# Designing a minibinder against a YdcF family protein

The target is a YdcF family protein from Sulfobacillus harzensis.

Target sequence: MDMIVILGGADLRARTDFGAHLFHDNLKALVLISGTPQETSTMTRWLTAHGVPDSRQMREAQSYSTWDNARHVGVLLRTMAADTVAVVTSSWHAPRAHAMFARVLRGNEVRLRFCPVPSRTTPWIALLEVLKTTVWLVHRI

Starting binder sequence: SDDDEEKLRRQTIEIAKQQIKVAKIALKIAEVGDVNSEEGKKLVKLYNKNKAKLFRLLAPVGF

The predicted pose of the binder on its target:
Amino acid sequence: MDMIVILGGADLRARTDFGAHLFHDNLKALVLISGTPQETSTMTRWLTAHGVPDSRQMREAQSYSTWDNARHVGVLLRTMAADTVAVVTSSWHAPRAHAMFARVLRGNEVRLRFCPVPSRTTPWIALLEVLKTTVWLVHRI
Amino acid sequence: SDDDEEKLRRQTIEIAKQQIKVAKIALKIAEVGDVNSEEGKKLVKLYNKNKAKLFRLLAPVGF
């Protein structure tokens, strides 16, 4: 596993904790955090507190949507010729995030493994994910 | 919190209603068949207006 990507958004602490756990199981991996400036600043502090050295952290701090995450991280993964990448996000979000990343990385040999972090799901969270996915698919974003 | 969940419920319902509205307009466009007719042109403008509203509703919930 070359890289651990942690997506900003909901469940930020749980996602960061899981990413730190994966790092300690694979100490040569780089941890790429992707989100807003505030989210990435917070995740940096939490990763450092969990013993992830700054030299193993990368920050993409210009993403305000999952589609932004996919586009910006996709460029970085391609530039670094990443081979095997773990993507950390909430369990309820993983299907939509996977679809967006798969589209951006179409034709690349990078191997994505989505790591769904267990988190509380309500019917409204699930429905909203379906609605967002449908909008993205139908309107060819 | 209970307030946050109620807000999410209302936002989800509003987004769902707007998606249905956009889809119904798209169906009307397909039924007209000639998008260059006066009726077709009006429906396309209505579609684009309501699509823009849908995206404005999505912005605060993260898309």

All structures and outcomes described here are predictions from a structural model, plausible but untested by experiment.

## 1. Q19->V and V61->Y

Q19, in the binder's first helix, hydrogen-bonds to the backbone of target L131 and rests against L131 and V135. V61, in the binder's C-terminal loop, touches target L128 and K132, and its backbone hydrogen-bonds to K132.

The candidate with both substitutions ranks worse than the starting design, which is retained. The model cannot place it reliably, so its new contacts are unknown. Valine cannot make glutamine's side-chain hydrogen bond, and tyrosine may be too bulky for position 61, but either could be responsible.

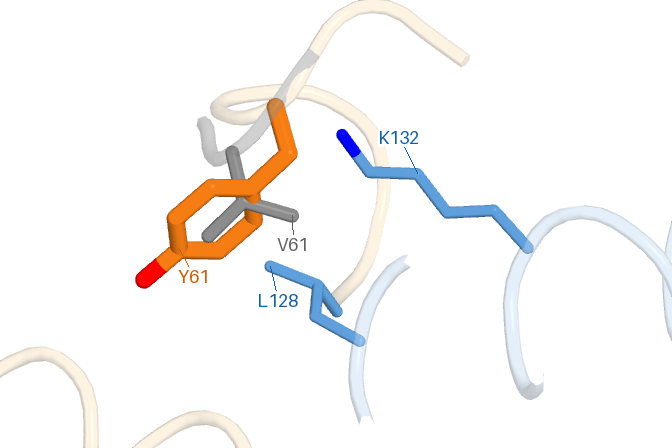
V61->Y beside target L128 and K132, with the old side chain in gray, the new one in orange and target residues in blue. Throughout, dashed lines are the polar contacts of just the one model drawn; some don't hold up in repeat predictions, and the text doesn't count them.

## 2. R9->L and I13->L

Both positions lie in the binder's first helix. R9 lies against target W124, while I13 has no consistent partner.

This pair underperforms in silico and is discarded. No dependable binding geometry emerges. A long, positively charged side chain can lie favorably across a tryptophan ring, and leucine may be a poor replacement, although I13->L could also contribute.

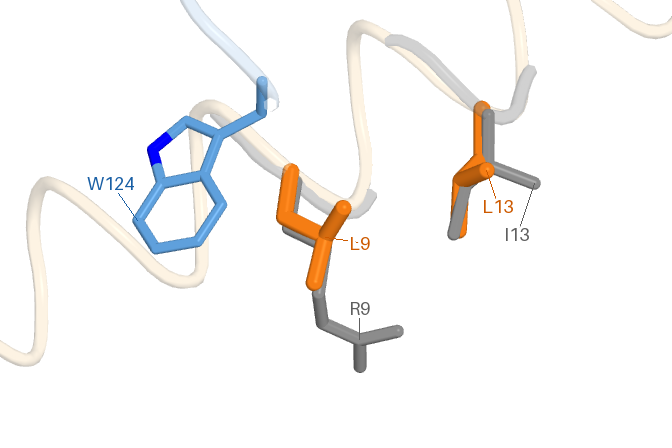
R9->L and I13->L near target W124.

## 3. L58->N

L58, in the binder's second helix, makes a hydrophobic contact with target V135.

The substitution is predicted to be severely damaging, so leucine stays. The arrangement of the complex becomes uncertain. Asparagine is close to leucine in size, which suggests that polarity is the problem: an amide pressed against valine gives up water without finding a hydrogen-bond partner.

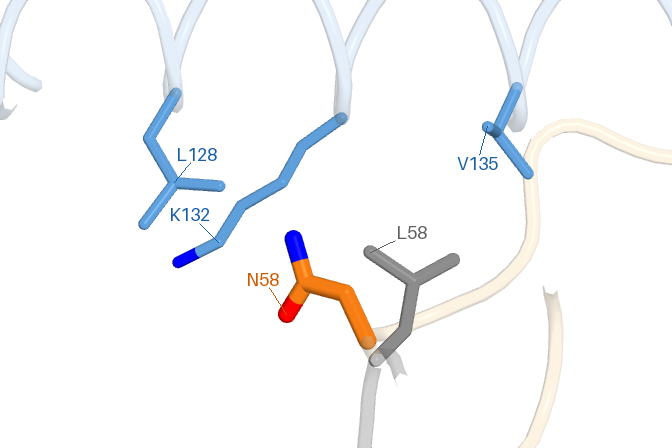
L58->N near target L128, K132 and V135, with the candidate overlaid on the earlier design's pose.

## 4. K51->E

K51, also in the binder's second helix, leans against target H139. Glutamate shortens the side chain and reverses its charge.

By the model, the candidate is less likely to bind, and K51 is kept. With no reliable pose, the cause remains open. Lysine's long hydrocarbon stem may cover the histidine ring better, or its charge may matter.

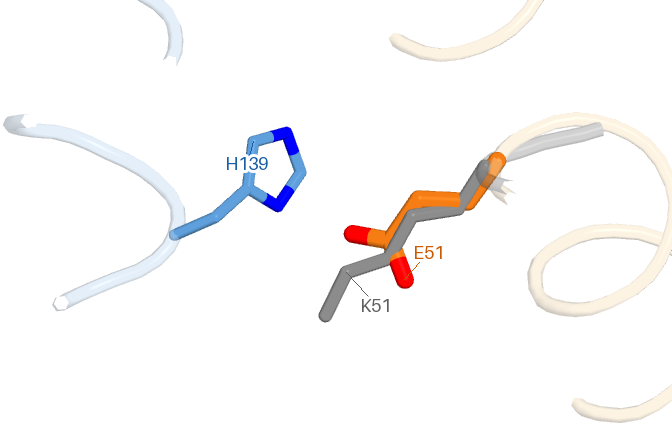
K51->E beside target H139, with the candidate overlaid on the earlier design's pose.

## 5. A16->V, G62->Q and F63->I

A16, in the binder's first helix, touches target L131. In the binder's loop, the backbones of G62 and F63 hydrogen-bond to target K132 and R96, respectively. F63 also nestles among target K132, V135, W136 and I141.

The combination is predicted to bind worse and is set aside. Its position on the target is unresolved. Valine might crowd L131, or the altered loop might fit less well, but the effects cannot be separated.

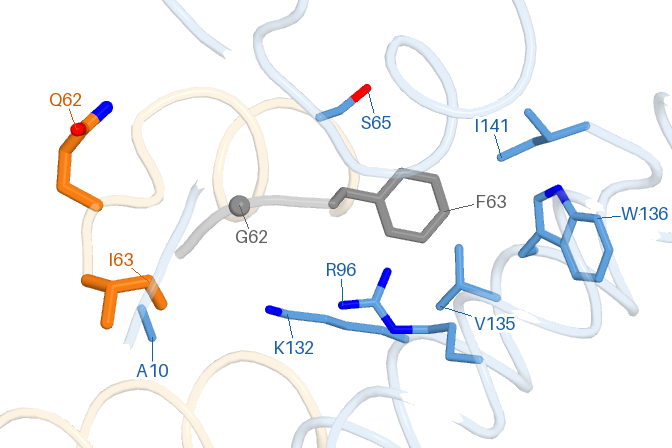
F63->I and G62->Q among target A10, S65, R96, K132, V135, W136 and I141, overlaid on the earlier design's pose.

## 6. E5->S, R9->Q and T12->L

These substitutions run along the binder's first helix. E5 only grazes target T122 and W124, R9 contacts W124, and T12 sits against W124, L127 and L128.

The candidate ranks worse, leaving the starting design in place. The model offers no trustworthy complex. Leucine matches the hydrophobic surroundings of position 12 but may not fit the space, and glutamine removes the positive charge beside W124.

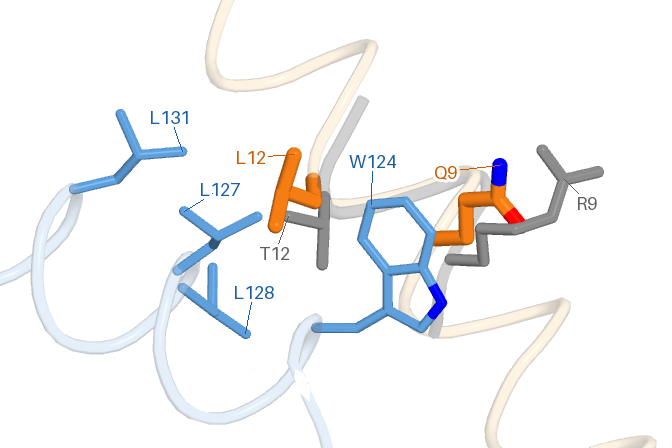
T12->L and R9->Q near target W124, L127, L128 and L131.

## 7. E5->F, L8->N and L54->V

In the binder's first helix, E5 brushes target T122 and W124, and L8 contacts W124 and I125. L54, in the second helix, meets target V135.

Together the changes are predicted to be damaging, and none is kept. No clear docking geometry is found. A polar asparagine facing W124 and I125 is one plausible cost, and shortening the side chain at position 54 is another.

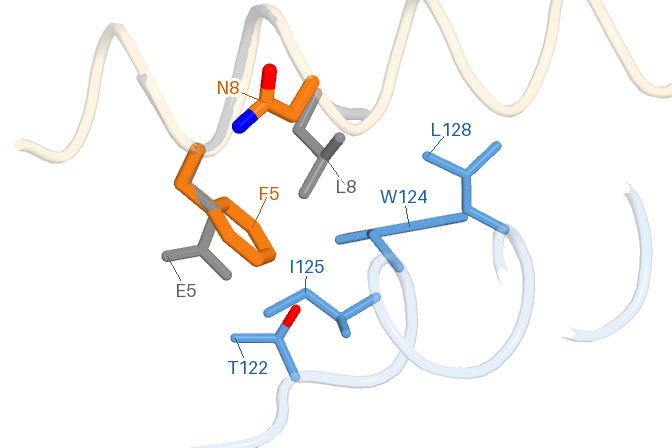
L8->N and E5->F near target T122, W124, I125 and L128, overlaid on the earlier design's pose.

## 8. R9->V and L54->T

Binder R9 rests on target W124, and binder L54 on target V135. Both replacements are shorter and branch at the beta carbon.

This candidate also underperforms in silico and is dropped. Its contacts cannot be assigned with confidence. Valine and threonine may fall short of their partners, and both favor helices less than the residues they replace.

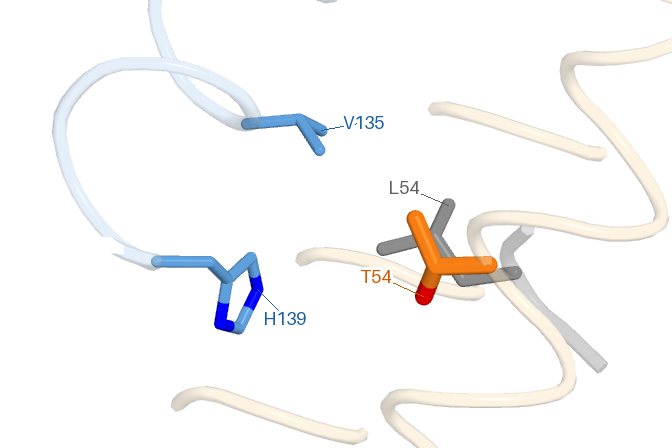
L54->T near target V135 and H139.

## 9. G62->R

G62, in the binder's loop, contacts the target only through a backbone hydrogen bond to K132.

The substitution is predicted to be advantageous, and this candidate becomes the best design so far. R62 keeps the bond to K132, adds a backbone hydrogen bond to target R96, touches target G9 and forms a salt bridge with target E39. The gain probably comes from a long, charged side chain reaching a polar region that glycine leaves unused.

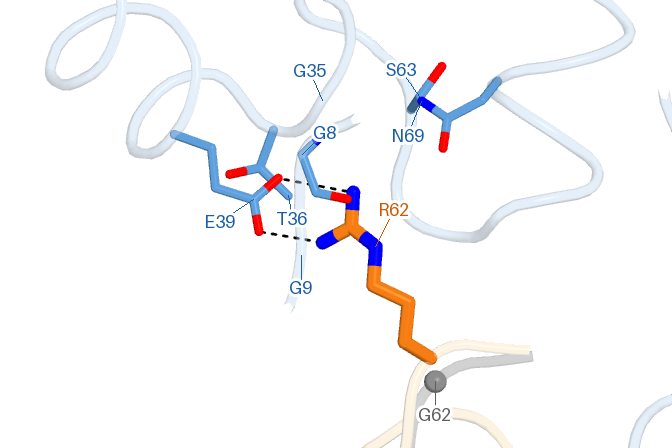
G62->R with target G8, G9, G35, T36, E39, S63 and N69.

## 10. E5->A, Q19->Y and F55->A

Binder E5 makes only a glancing contact with target W124. Q19 hydrogen-bonds to the backbone of target L131 and touches L131 and V135. F55, in the binder's second helix, covers target V135, H139 and I141.

The candidate ranks far worse than the best design so far and is rejected. The model settles on no convincing pose. Removing the F55 ring probably uncovers a hydrophobic patch, though crowding by Y19 could also contribute.

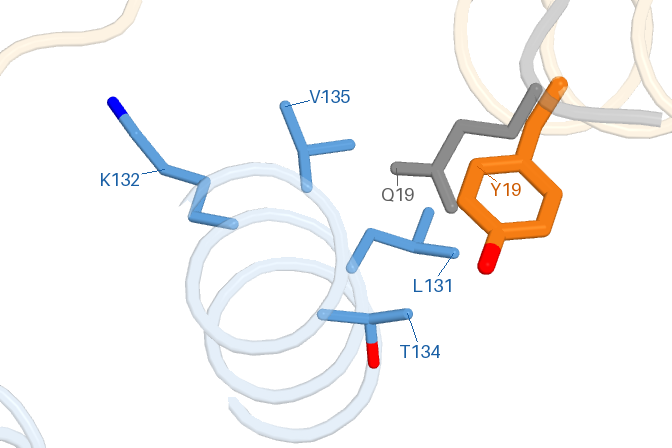
Q19->Y near target L131, K132, T134 and V135.

## 11. R9->K, V61->T and F63->R

Binder R9 contacts target W124. In the loop, V61 touches target L128 and K132, with a backbone hydrogen bond to K132, while F63 lies among target K132, V135, W136 and I141.

The trio outperforms the best design so far in silico, and all three substitutions are carried forward. K9 still rests on W124, and T61 touches L128 and hydrogen-bonds to K132. R63 occupies a different site, against target G9, Y64 and S65, forming a salt bridge with E39 and a backbone hydrogen bond to R15.

Other binder residues adjust. R62 trades target G9 for A10, I13 reaches W124, L58 reaches K132, and L54 and F55 lose V135. The loop's new polar contacts may explain the gain, but this candidate alone cannot apportion the credit.

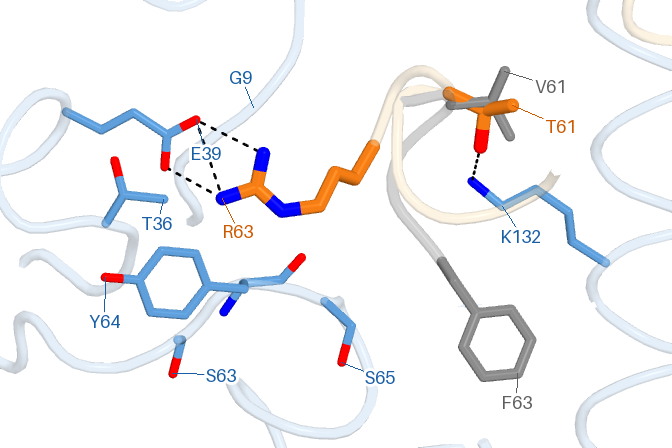
F63->R and V61->T with target G9, T36, E39, S63, Y64, S65 and K132, with the old binder overlaid on the new pose.

## 12. L8->I

L8, in the binder's first helix, lies against target W124 and I125. Isoleucine has the same size but branches closer to the backbone.

The model finds this candidate more likely to bind, making it the best design so far. I8 keeps both contacts and adds target L128, which suggests a closer fit to this hydrophobic surface. Elsewhere, binder L54 regains V135 and R63 hydrogen-bonds to the backbone of target G8, while A16 and Q19 lose touch with L131.

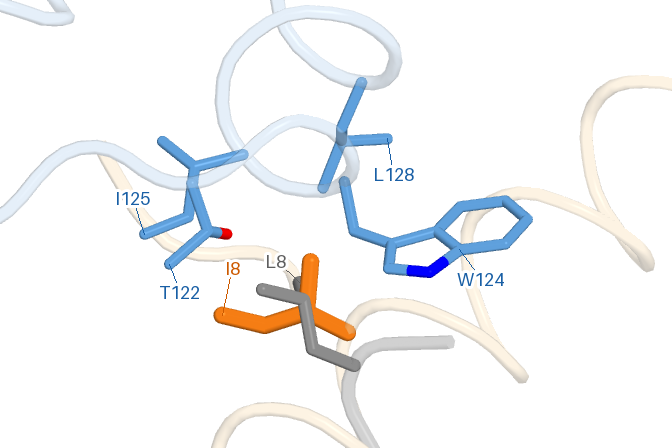
L8->I with target T122, W124, I125 and L128.

## 13. Q19->I and R63->D

Binder Q19 now touches only target V135. Binder R63 hydrogen-bonds to the backbones of target G8 and Y64, lies against G9, Y64 and S65, and keeps its bonds to E39 and R15.

The pair is predicted to be tolerated, ranking about the same, so the best design so far stands. I19 touches both L131 and V135. D63 forms a salt bridge with target R15, hydrogen-bonds to A10, T66 and R96, and contacts G9, W92 and H93. Binder R62 leaves target A10 and W92 and takes over the salt bridge with E39.

The charge reversal may be accommodated because this region offers partners of both signs. A gain at position 19 could also be masking a loss at 63.

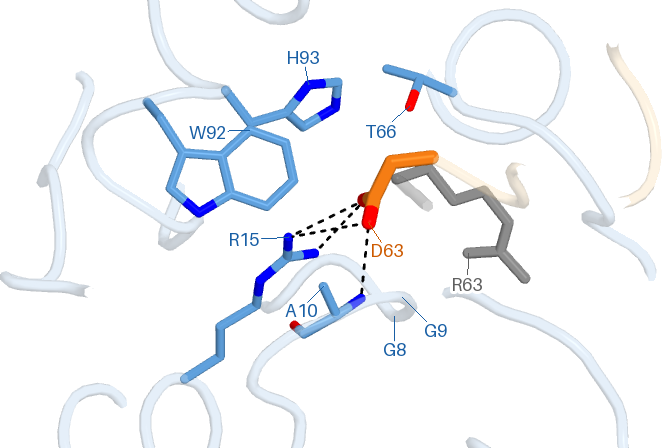
R63->D with target G8, G9, A10, R15, T66, W92 and H93.

## 14. R63->F

This substitution restores the binder's original phenylalanine, removing the arginine that pairs with target E39 and hydrogen-bonds to the backbones of G8 and Y64.

Binding is predicted to be worse, and R63 stays. F63 lies against target S65, K132 and I141, with backbone hydrogen bonds to T66 and R96. Binder R62 again picks up E39 while losing A10 and W92, and L54 loses V135. This single change shows that the model prefers arginine to phenylalanine here, probably because a hydrocarbon ring cannot engage the site's polar groups.

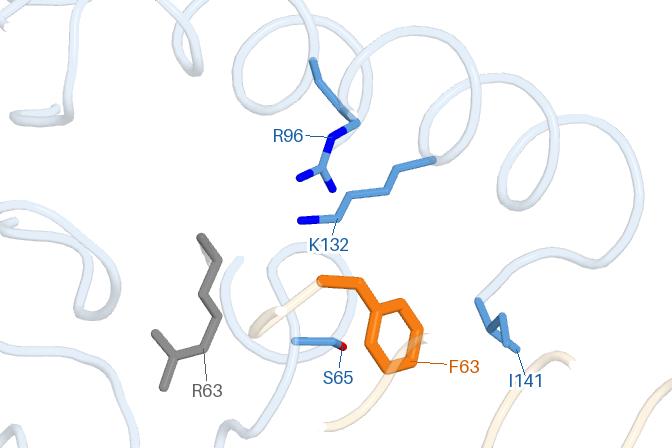
R63->F with target S65, R96, K132 and I141, with the old binder overlaid on the new pose.

## 15. F55->N

F55, in the binder's second helix, rests against target H139 and I141.

The candidate is predicted to bind far worse and is not kept. N55 still touches I141 but loses H139, and binder R62 loses target A10. The small polar amide probably cannot replace the ring's broad nonpolar surface, a reading consistent with the earlier candidate containing F55->A.

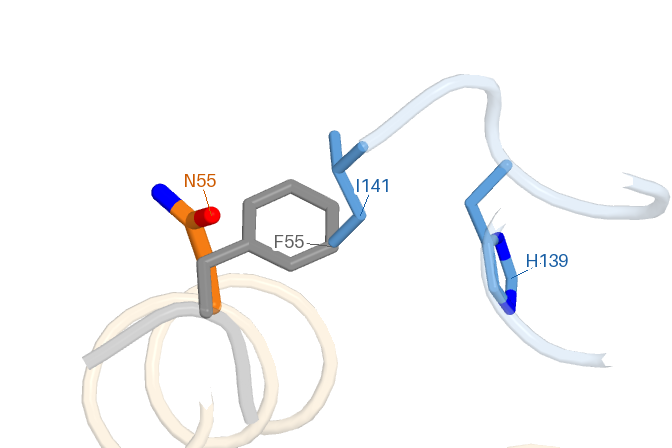
F55->N beside target H139 and I141.

## 16. A59->K

A59 lies in the binder's second helix and has no persistent contact with the target.

The ranking is essentially unchanged, and alanine is retained. K59 finds no stable partner either, so the added length and charge probably just extend into solvent.

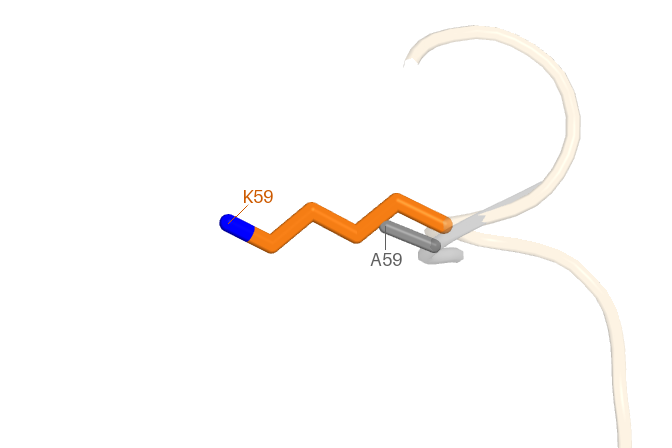
A59->K, with no target residue close enough to be drawn.

## 17. E5->N and Q19->M

In the best design so far, binder E5 forms a salt bridge with target R120, hydrogen-bonds to T122 and touches T122 and W124. Farther along the first helix, Q19 contacts target V135.

This candidate ranks better, and both substitutions are adopted. N5 keeps its contact and hydrogen bond with T122 but gives up R120 and W124. M19 spreads across target L131, T134 and V135. Methionine's flexible, nonpolar chain plausibly suits this surface, though neither substitution is tested alone.

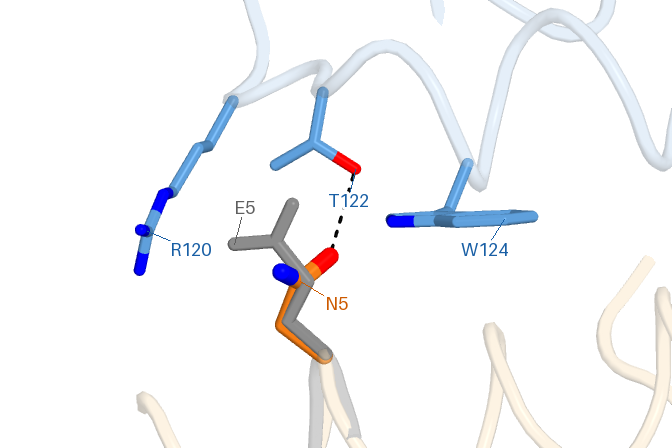
E5->N with target R120, T122 and W124.

## The resulting design and what the target favors

Candidate 17 is the best overall, ranking far better than the start, with a confidently predicted interface. It carries E5->N, L8->I, R9->K, Q19->M, V61->T, G62->R and F63->R.

Final binder sequence: SDDDNEKIKRQTIEIAKQMIKVAKIALKIAEVGDVNSEEGKKLVKLYNKNKAKLFRLLAPTRR

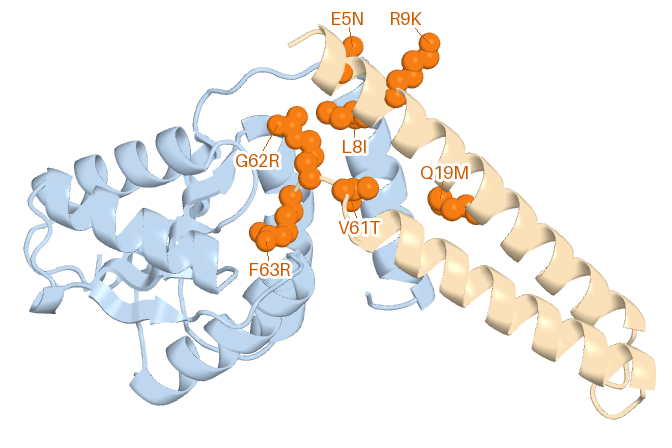
The whole final complex, with the target in pale blue, the binder in pale orange and side chains that differ from the start as orange spheres.

The predictions favor nonpolar coverage of the target surface running from W124 to I141. In the binder's first helix, isoleucine at position 8 fits W124, I125 and L128, while K9, T12 and I13 also meet W124. Methionine at 19 and asparagine at 5 are favored as a pair. In the second helix, the model prefers a hydrophobic residue at 58 against V135, an aromatic ring at 55 against H139 and I141, and lysine over glutamate at 51. Position 59 appears to matter little.

In the binder's loop, the predictions favor polar side chains. Threonine at 61 hydrogen-bonds to target K132, arginine at 62 reaches A10 and W92, and arginine at 63 pairs with E39 and nearby backbone groups. Aspartate at 63 is tolerated alongside I19, pairing with target R15 instead.

The clearest changes to avoid, by the model, are small polar residues at 55 or 58, glutamate at 51, and a return to phenylalanine at 63 in the remodelled loop. Shortening L54, removing the positive charge at 9 and placing tyrosine at 19 or 61 also look unfavorable, though each is seen only alongside other substitutions.